Fitting a helical minibinder to a small GTP-binding protein domain

How can a binder cover a row of large, oily side chains while also suiting the polar groups beside them? The target, a eukaryotic small GTP-binding protein domain, presents a helix rich in tryptophan and phenylalanine, bordered by loops and a second helix. A 94-residue minibinder meets this site with its helices 2 and 3. All structures and binding effects here come from computation, with nothing measured.

Target sequence: MAFFTWLWDWLLWMFWATEMDVTIVGLQNAGKTSLLRVLAGGEFTIDSVPTIAFNKKEVKKGHVSIKCWDIGGQPRFRSMWERYCRDVNAIIFVVDAADKDAVPVAKEELHALLEKDTLASIPLLVLGNKSDLREKMSVDELIEGLELKKVVGREISCYGVSAKAETNLEAVLQWLVARSGK

Starting binder: SSAEIARRFLARLRRYEAELERLEAEYERARSRAELEAIAERVMRVADRVKETNRRVRAREFSPEDRRRLRRQLIKLMLMITDLMMRIIARLAQ

A model of the two together, with the target as the first chain:
Amino acid sequence: MAFFTWLWDWLLWMFWATEMDVTIVGLQNAGKTSLLRVLAGGEFTIDSVPTIAFNKKEVKKGHVSIKCWDIGGQPRFRSMWERYCRDVNAIIFVVDAADKDAVPVAKEELHALLEKDTLASIPLLVLGNKSDLREKMSVDELIEGLELKKVVGREISCYGVSAKAETNLEAVLQWLVARSGK
Amino acid sequence: SSAEIARRFLARLRRYEAELERLEAEYERARSRAELEAIAERVMRVADRVKETNRRVRAREFSPEDRRRLRRQLIKLMLMITDLMMRIIARLAQ
Repeated sequence: MAFFTWLWDWLLWMFWATEMDVTIVGLQNAGKTSLLRVLAGGEFTIDSVPTIAFNKKEVKKGHVSIKCWDIGGQPRFRSMWERYCRDVNAIIFVVDAADKDAVPVAKEELHALLEKDTLASIPLLVLGNKSDLREKMSVDELIEGLELKKVVGREISCYGVSAKAETNLEAVLQWLVARSGK
Repeated sequence: SSAEIARRFLARLRRYEAELERLEAEYERARSRAELEAIAERVMRVADRVKETNRRVRAREFSPEDRRRLRRQLIKLMLMITDLMMRIIARLAQ
């Protein structure tokens, strides 16, 4: 009730009061834009920056920046992914947990991103974003389908969330703040 | 000097940490909704002081070392406040 509203406002303030750069990636329609809007709130401008291979969205406030873009498409543009992920505090990879058919492609794109040696030490947070559909993959199903156990040499976590319903997003904010600082 | 100002802010933040530790102990002993709500209100007041201190720290220049110390302490308090409020809210929802 009133305490929960206060907590949500506090979490948002806390996140934007830190110092960090975050990159959000995933296939088209995984829910990245919805997540970005919830994190940004109503007062931020989300900038769209078209490129030949993909569109990028960006929000900045104070010493925090979030860059958000679609992956998947022509593999020859994978070197551009490195430029957008270098030196960030965290990479968030968003998957639509209700779209089992997208998982093999998401797996391929995720592991291609993680192959880049310059990104090797960056913490990874995988989010299974849930639609309002009643059938969705559990965290365990996502870990298996995305082959996350094959990811070695970096910190990795996997959470189920809903950007639309704003559920479990407090865990995401806490995870990010704990890894802030330049 | 900026170093003296940084030490005063760090001392203030340590006092907030001590208050949050007392509130955590009170939380562990709390048995009623009224007690939990009172603890939550006090946590919210500490949070307001942390917000104000953060604003004041950002408005000043410090050595890189002092800035890192202040930022680490502020983040620690932010996470303590978050954890305690989440636990209180969870018990109030039961």

A script chooses the mutations, all in the binder, and each mutant is compared with the incumbent, the best design so far.

Problem: Binder Leu92, on helix 3, rests against target Phe3. Is the binder predicted to bind better with p.Leu92Val?

Solution: No, about the same, so the starting design stays. The shorter valine leaves Phe3 and only grazes target Met1, suggesting that the original contact contributes little.

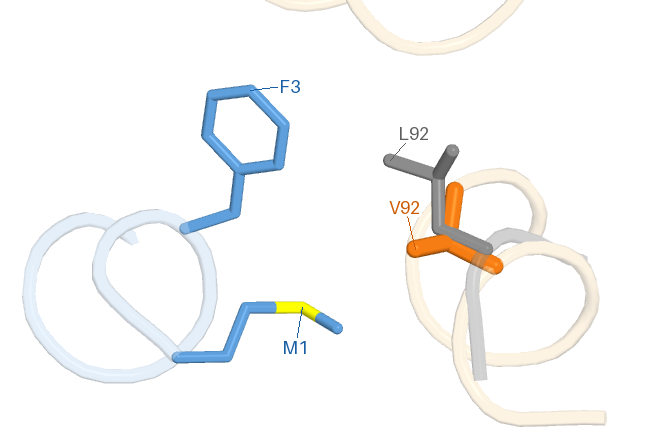
The p.Leu92Val site, with the old side chain in gray, the new one in orange, and target Met1 and Phe3 in blue. Dashes in these pictures mark polar contacts in a single prediction; the description keeps to bonds found in a majority of the models.

Problem: Binder Asn54, on helix 2, touches target Trp13, while binder Arg71, on helix 3, forms a salt bridge with target Glu19. Could p.Asn54His with p.Arg71His cost the binder some of its predicted grip?

Solution: No, the modelled grip tightens, and this mutant becomes the incumbent. His54 keeps Trp13, reaches target Ala17 and hydrogen-bonds to its backbone. His71 trades the salt bridge for a hydrogen bond to target Ser180 and contact with Ser180 and Gly181. Binder Arg58 also gains target His63, and binder Ile75 gains target Val177. Rings that both pack and hydrogen-bond may suit this polar border, though neither mutation can be credited alone.

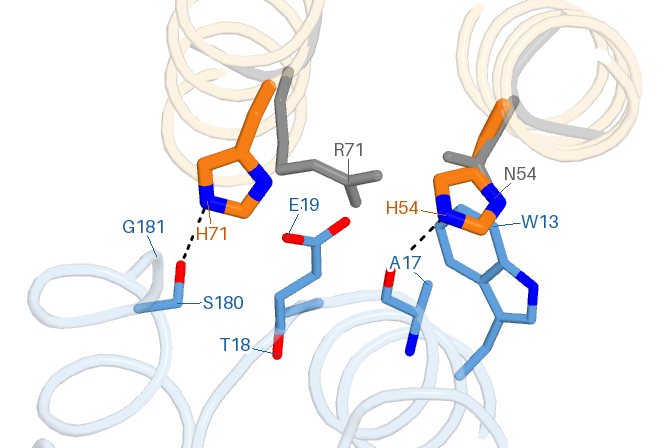
The p.Arg71His and p.Asn54His sites with target Trp13, Ala17, Thr18, Glu19, Ser180 and Gly181.

Problem: Binder Ile39, on helix 2, has no steady contact with the target. Rank p.Ile39Val against the incumbent: which is predicted to bind more strongly?

Solution: Neither; they look equivalent, and Ile39 stays. Valine makes no lasting contact either, which probably explains the tie.

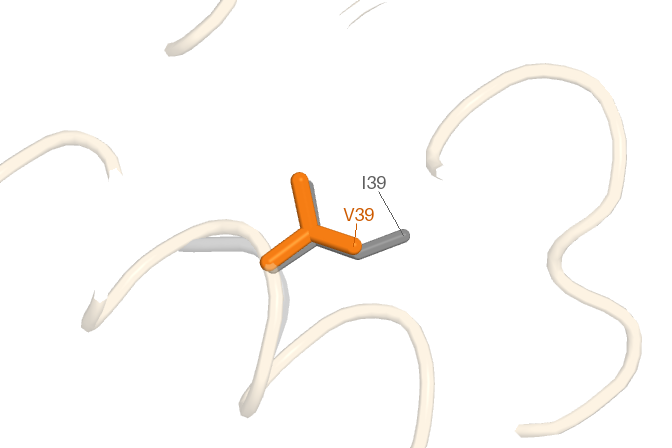
The p.Ile39Val site, with no target residue near enough to draw.

Problem: Binder Met44, on helix 2, lies against target Phe3 and Trp6. Does p.Met44Gln strengthen predicted binding?

Solution: No, it stays about the same, and Met44 is kept. Glutamine touches both rings, while binder Met85 shifts from target Phe3 to Leu7. Glutamine's similar length may let it substitute despite its polar tip.

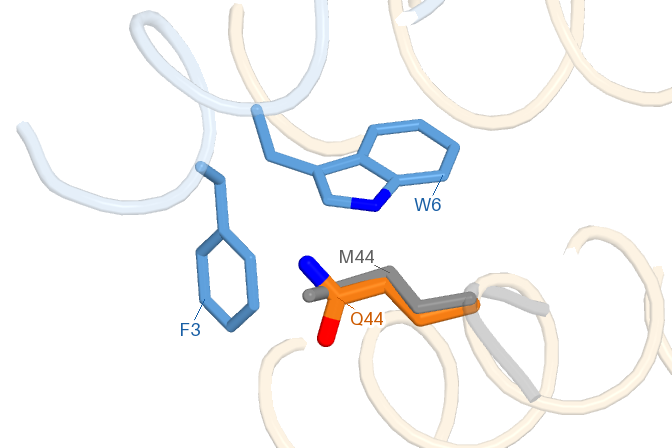
A close-up of p.Met44Gln with target Phe3 and Trp6.

Problem: Binder Met85, on helix 3, also touches target Phe3 and Trp6. Is binding expected to be better with p.Met85Val?

Solution: No, about the same, so the incumbent holds. Valine keeps only Trp6; elsewhere, binder Met86 gains target Gln174 and binder His71 loses its packing against target Ser180. A smaller nonpolar side chain seems sufficient here.

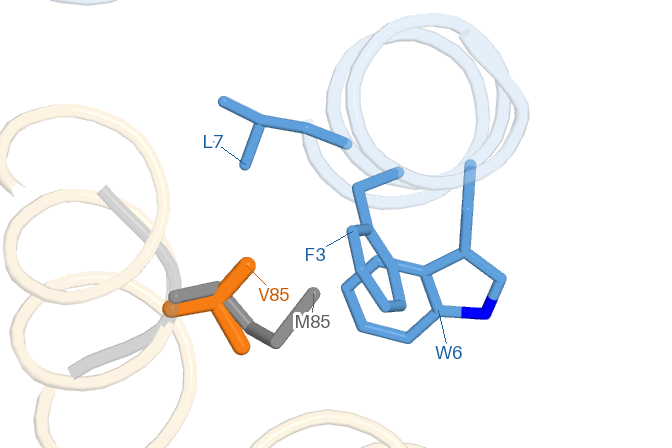
The p.Met85Val site beside target Phe3, Trp6 and Leu7.

Problem: In the incumbent, Glu41 on helix 2 leans on target Phe3. Could p.Glu41Lys loosen the computed grip?

Solution: No, the predicted grip stays as before, and Glu41 remains. Lysine touches the same ring, so the contact probably depends on the carbon stem that both residues have, whatever their charge.

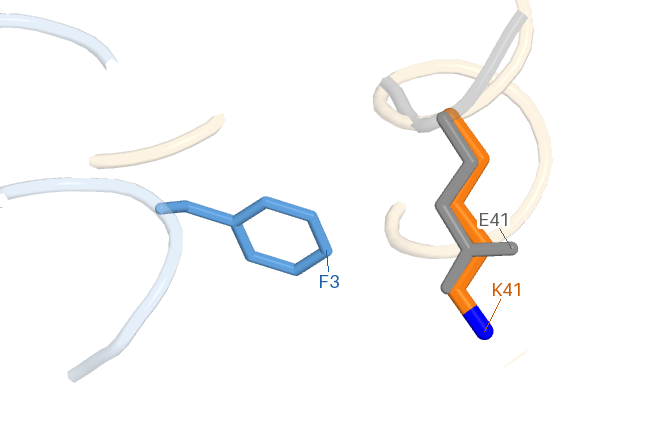
The p.Glu41Lys site beside target Phe3.

Problem: Binder Ile89, on helix 3, contacts target Phe3 and Leu7. Which is predicted to bind more strongly, p.Ile89Leu or the incumbent?

Solution: Neither, and the incumbent stays. Leucine keeps both partners and adds target Phe4. Rearranging the same nonpolar atoms apparently gives an equivalent fit, even with an extra neighbor.

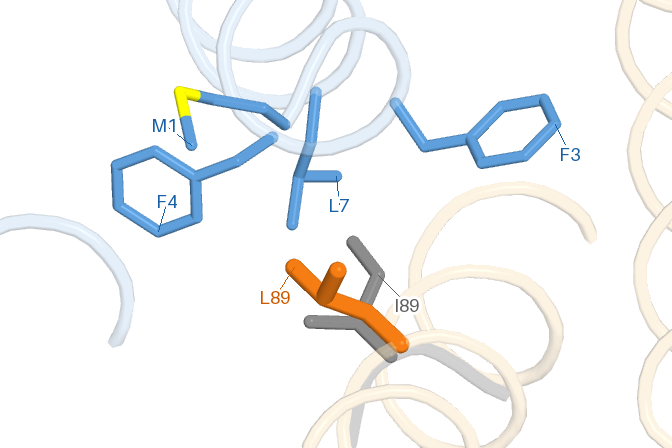
A close-up of p.Ile89Leu with target Met1, Phe3, Phe4 and Leu7.

Problem: Binder Met44 touches target Phe3 and Trp6, and binder His54 touches target Trp13 and hydrogen-bonds to Ala17. Does p.Met44Phe with p.His54Leu strengthen modelled binding?

Solution: No, it stays about the same, and neither is kept. Phe44 meets the same rings, while Leu54 retains only Trp13. Binder Glu41 and Met85 lose target Phe3, and binder Arg58 loses target His63. Either the lost contacts matter little or the added nonpolar surface offsets them.

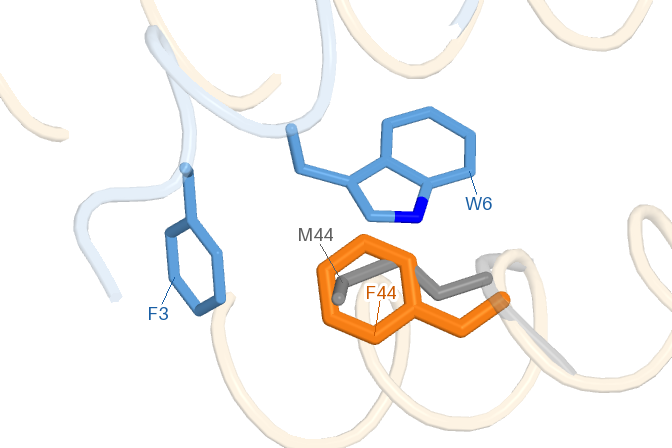
The p.Met44Phe site with target Phe3 and Trp6.

Problem: Binder Arg67, on helix 3, has no lasting target partner. Is the binder predicted to bind better with p.Arg67Gln?

Solution: No, about the same, so Arg67 stays. Glutamine finds no partner either, and the positive charge seems unimportant here.

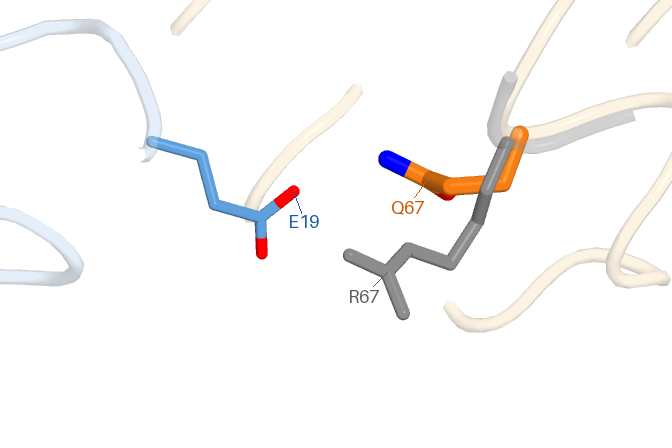
The p.Arg67Gln site with target Glu19.

Problem: Binder Glu37, on helix 2, sits against target Phe3. Could p.Glu37Phe cost some predicted grip?

Solution: No, the computed grip is unchanged, as is the incumbent. Phe37 touches the same ring, but binder Glu41, His71 and Met86 lose packing against target Phe3, Ser180 and Glu170, respectively. These losses may cancel any benefit of pairing aromatic rings.

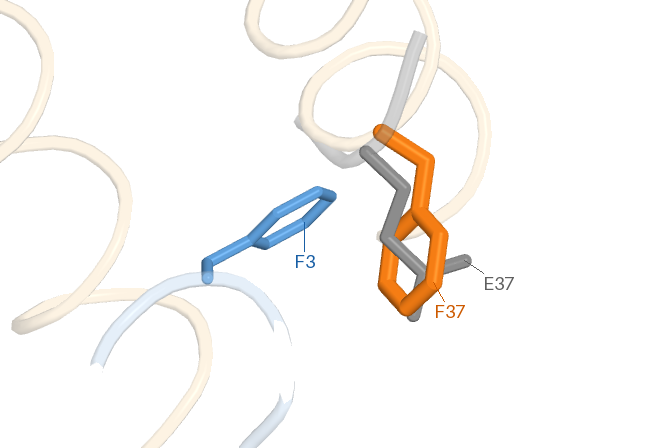
A close-up of p.Glu37Phe with target Phe3.

Problem: Binder Met86, on helix 3, contacts target Leu7 and Glu170. Rank p.Met86Ile against the incumbent: which is expected to bind more strongly?

Solution: The mutant is predicted to be stronger and becomes the incumbent. Isoleucine has the same partners, so the contacts do not explain the gain. One possibility is that its less flexible side chain gives up less freedom on binding.

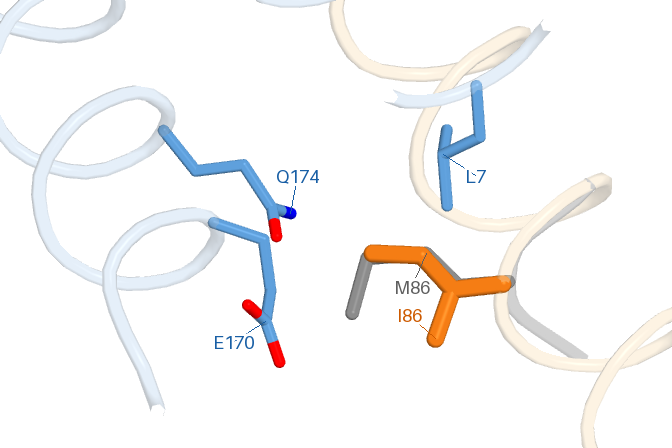
The p.Met86Ile site with target Leu7, Glu170 and Gln174.

Problem: On binder helix 2, Glu41 touches target Phe3, and Ala47 nestles against target Trp6 and Trp10. Does p.Glu41Leu with p.Ala47Asp strengthen predicted binding?

Solution: No, computed binding gets far weaker, and both are discarded. Leu41 has no steady target contact, Asp47 still lies against both tryptophans, and binder His71 loses target Gly181. Stripping water from a carboxylate to place it against nonpolar rings is a likely cause, although p.Ala47Asp is not tested alone.

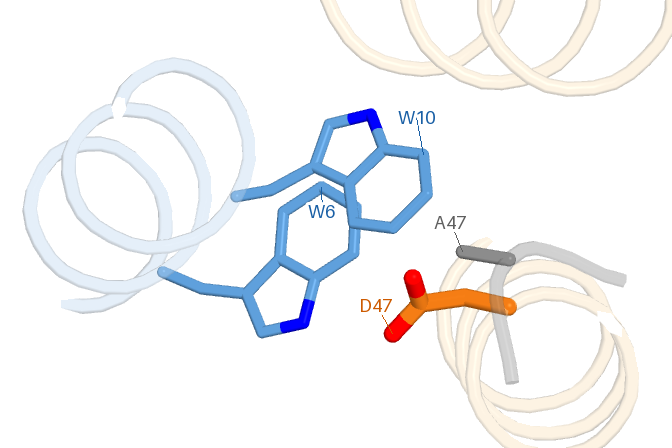
The p.Ala47Asp site with target Trp6 and Trp10.

Problem: Binder Ala40, on helix 2, touches target Phe3, and binder Ile75, on helix 3, touches target Thr18 and Val177. Is binding predicted to be better with p.Ala40Val and p.Ile75Leu?

Solution: No, worse, so the incumbent holds. Val40 keeps Phe3, but Leu75 only brushes target Val177 and Ser180. Binder Leu79 loses target Val177 and Ala178, and binder Met85 loses Phe3, although binder Ile86 gains target Gln174. Extra bulk at position 40 or different branching at 75 could be disturbing the seating of helix 3.

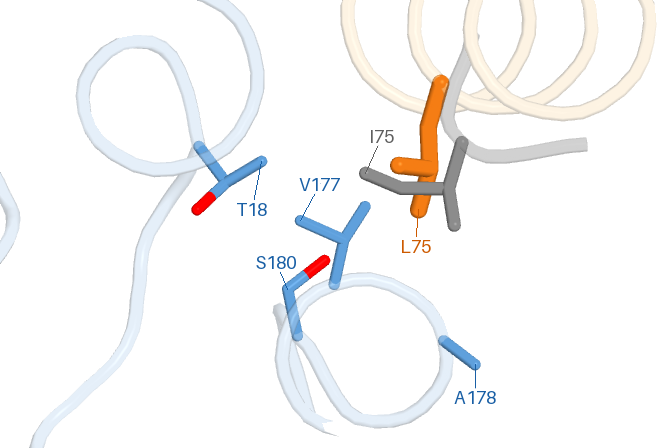
The p.Ile75Leu site with target Thr18, Val177, Ala178 and Ser180.

Problem: Binder Ile75 thus still rests on target Thr18 and Val177. Could p.Ile75Val cost some modelled grip?

Solution: No, the predicted grip tightens, and this mutant becomes the incumbent. Valine gives up Thr18 and keeps Val177. It branches next to the backbone, as isoleucine does and leucine does not, so it may preserve a useful shape with less crowding.

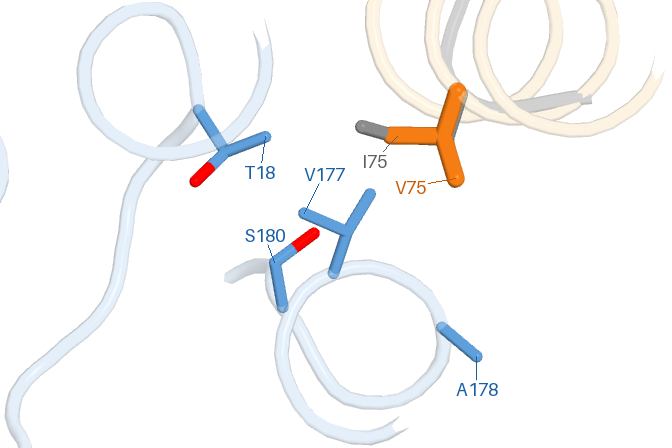
The p.Ile75Val site with target Thr18, Val177, Ala178 and Ser180.

Problem: Binder Ile89 lies against target Phe3 and Leu7. Which is computed to bind more strongly, p.Ile89Val or the incumbent?

Solution: Neither; they look equivalent, and Ile89 stays. Valine keeps Phe3 and exchanges Leu7 for target Phe4, while binder Thr82 gains target Met14. Together with the leucine mutant, this suggests that position 89 accepts several aliphatic shapes.

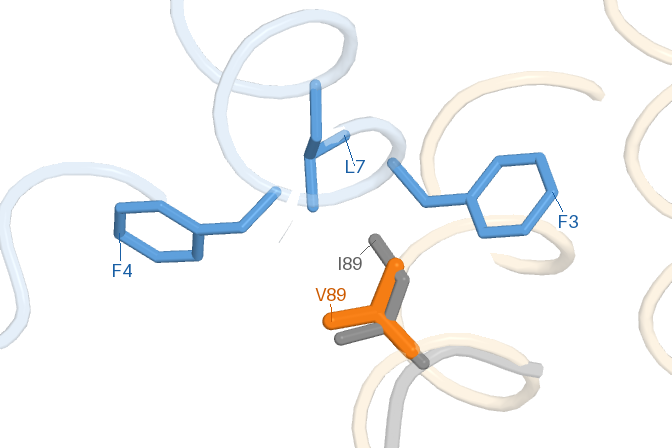
A close-up of p.Ile89Val with target Phe3, Phe4 and Leu7.

Problem: Binder His71 hydrogen-bonds to target Ser180 and touches Gly181, while binder Met85 covers target Phe3 and Trp6. Does p.His71Tyr with p.Met85Arg strengthen predicted binding?

Solution: No, it gets far weaker, and the pair is dropped. The mutant cannot be placed reliably on the target, so its contacts are unknown. A charge among the aromatic rings or an oversized ring at position 71 could be responsible.

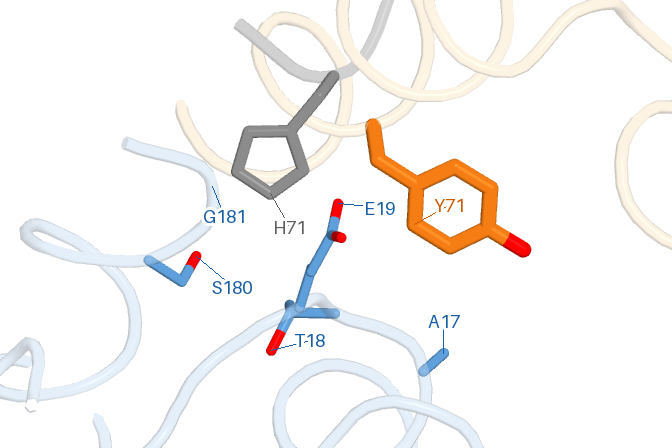
The p.His71Tyr site with target Ala17, Thr18, Glu19, Ser180 and Gly181.

Problem: Binder Ile81, on helix 3, touches target Trp10. Is the binder expected to bind better with p.Ile81Val?

Solution: No, about the same, and Ile81 stays. Valine touches target Trp6 as well as Trp10, so either branched side chain seems to fill this spot adequately.

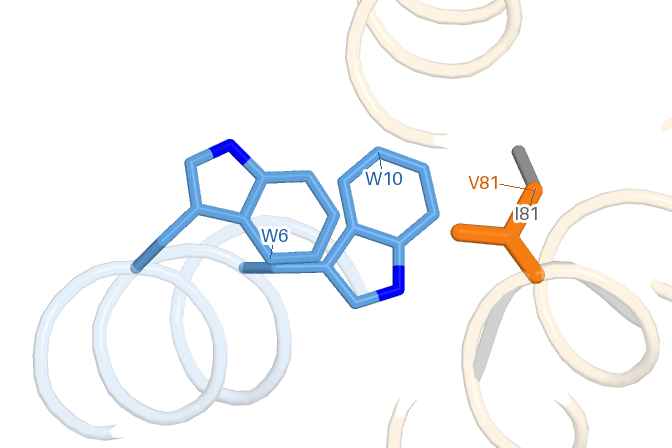
The p.Ile81Val site with target Trp6 and Trp10.

The best design overall carries p.Asn54His, p.Arg71His, p.Ile75Val and p.Met86Ile. It is predicted to bind far better than the start, and its interface is modelled with confidence.

Final binder: SSAEIARRFLARLRRYEAELERLEAEYERARSRAELEAIAERVMRVADRVKETHRRVRAREFSPEDRRRLHRQLVKLMLMITDLMIRIIARLAQ

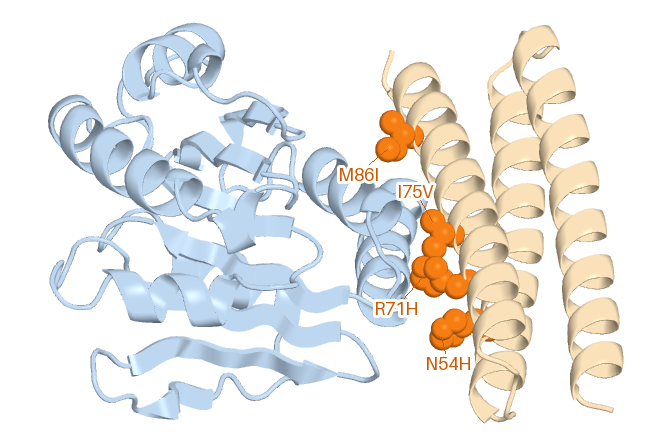
The whole final complex, with the target in pale blue, the binder in pale orange and the side chains that differ from the start as orange spheres.

The predictions favor a largely nonpolar binder surface over the target's aromatic helix. Binder Ala40, Met44, Ala47, Met78, Ile81, Met85, Ile86 and Ile89 cover target Phe3, Trp6, Leu7, Trp10, Trp13 and Met14. Binder Lys51 also lies along Trp10 and Trp13, and binder Thr82 hydrogen-bonds to Trp10, though these two and Met78 go untested. Side chains branched next to the backbone are favored at two binder positions: isoleucine at 86, and valine at 75, which joins Leu79 against target Val177.

At the polar border, the predictions favor binder histidines at 54 and 71, taken as a pair, reaching target Ala17 and Ser180, with binder Arg58 hydrogen-bonding to target Ala17 and His63. Binder positions 37, 41, 44, 81, 89 and 92 tolerate the single mutations tried, as does 85 with valine, without predicted gain. The cautions all come from paired mutations and are less certain: avoid charge at 47 and 85, against the target's rings, and be wary of extra bulk at 40, leucine at 75 and tyrosine at 71.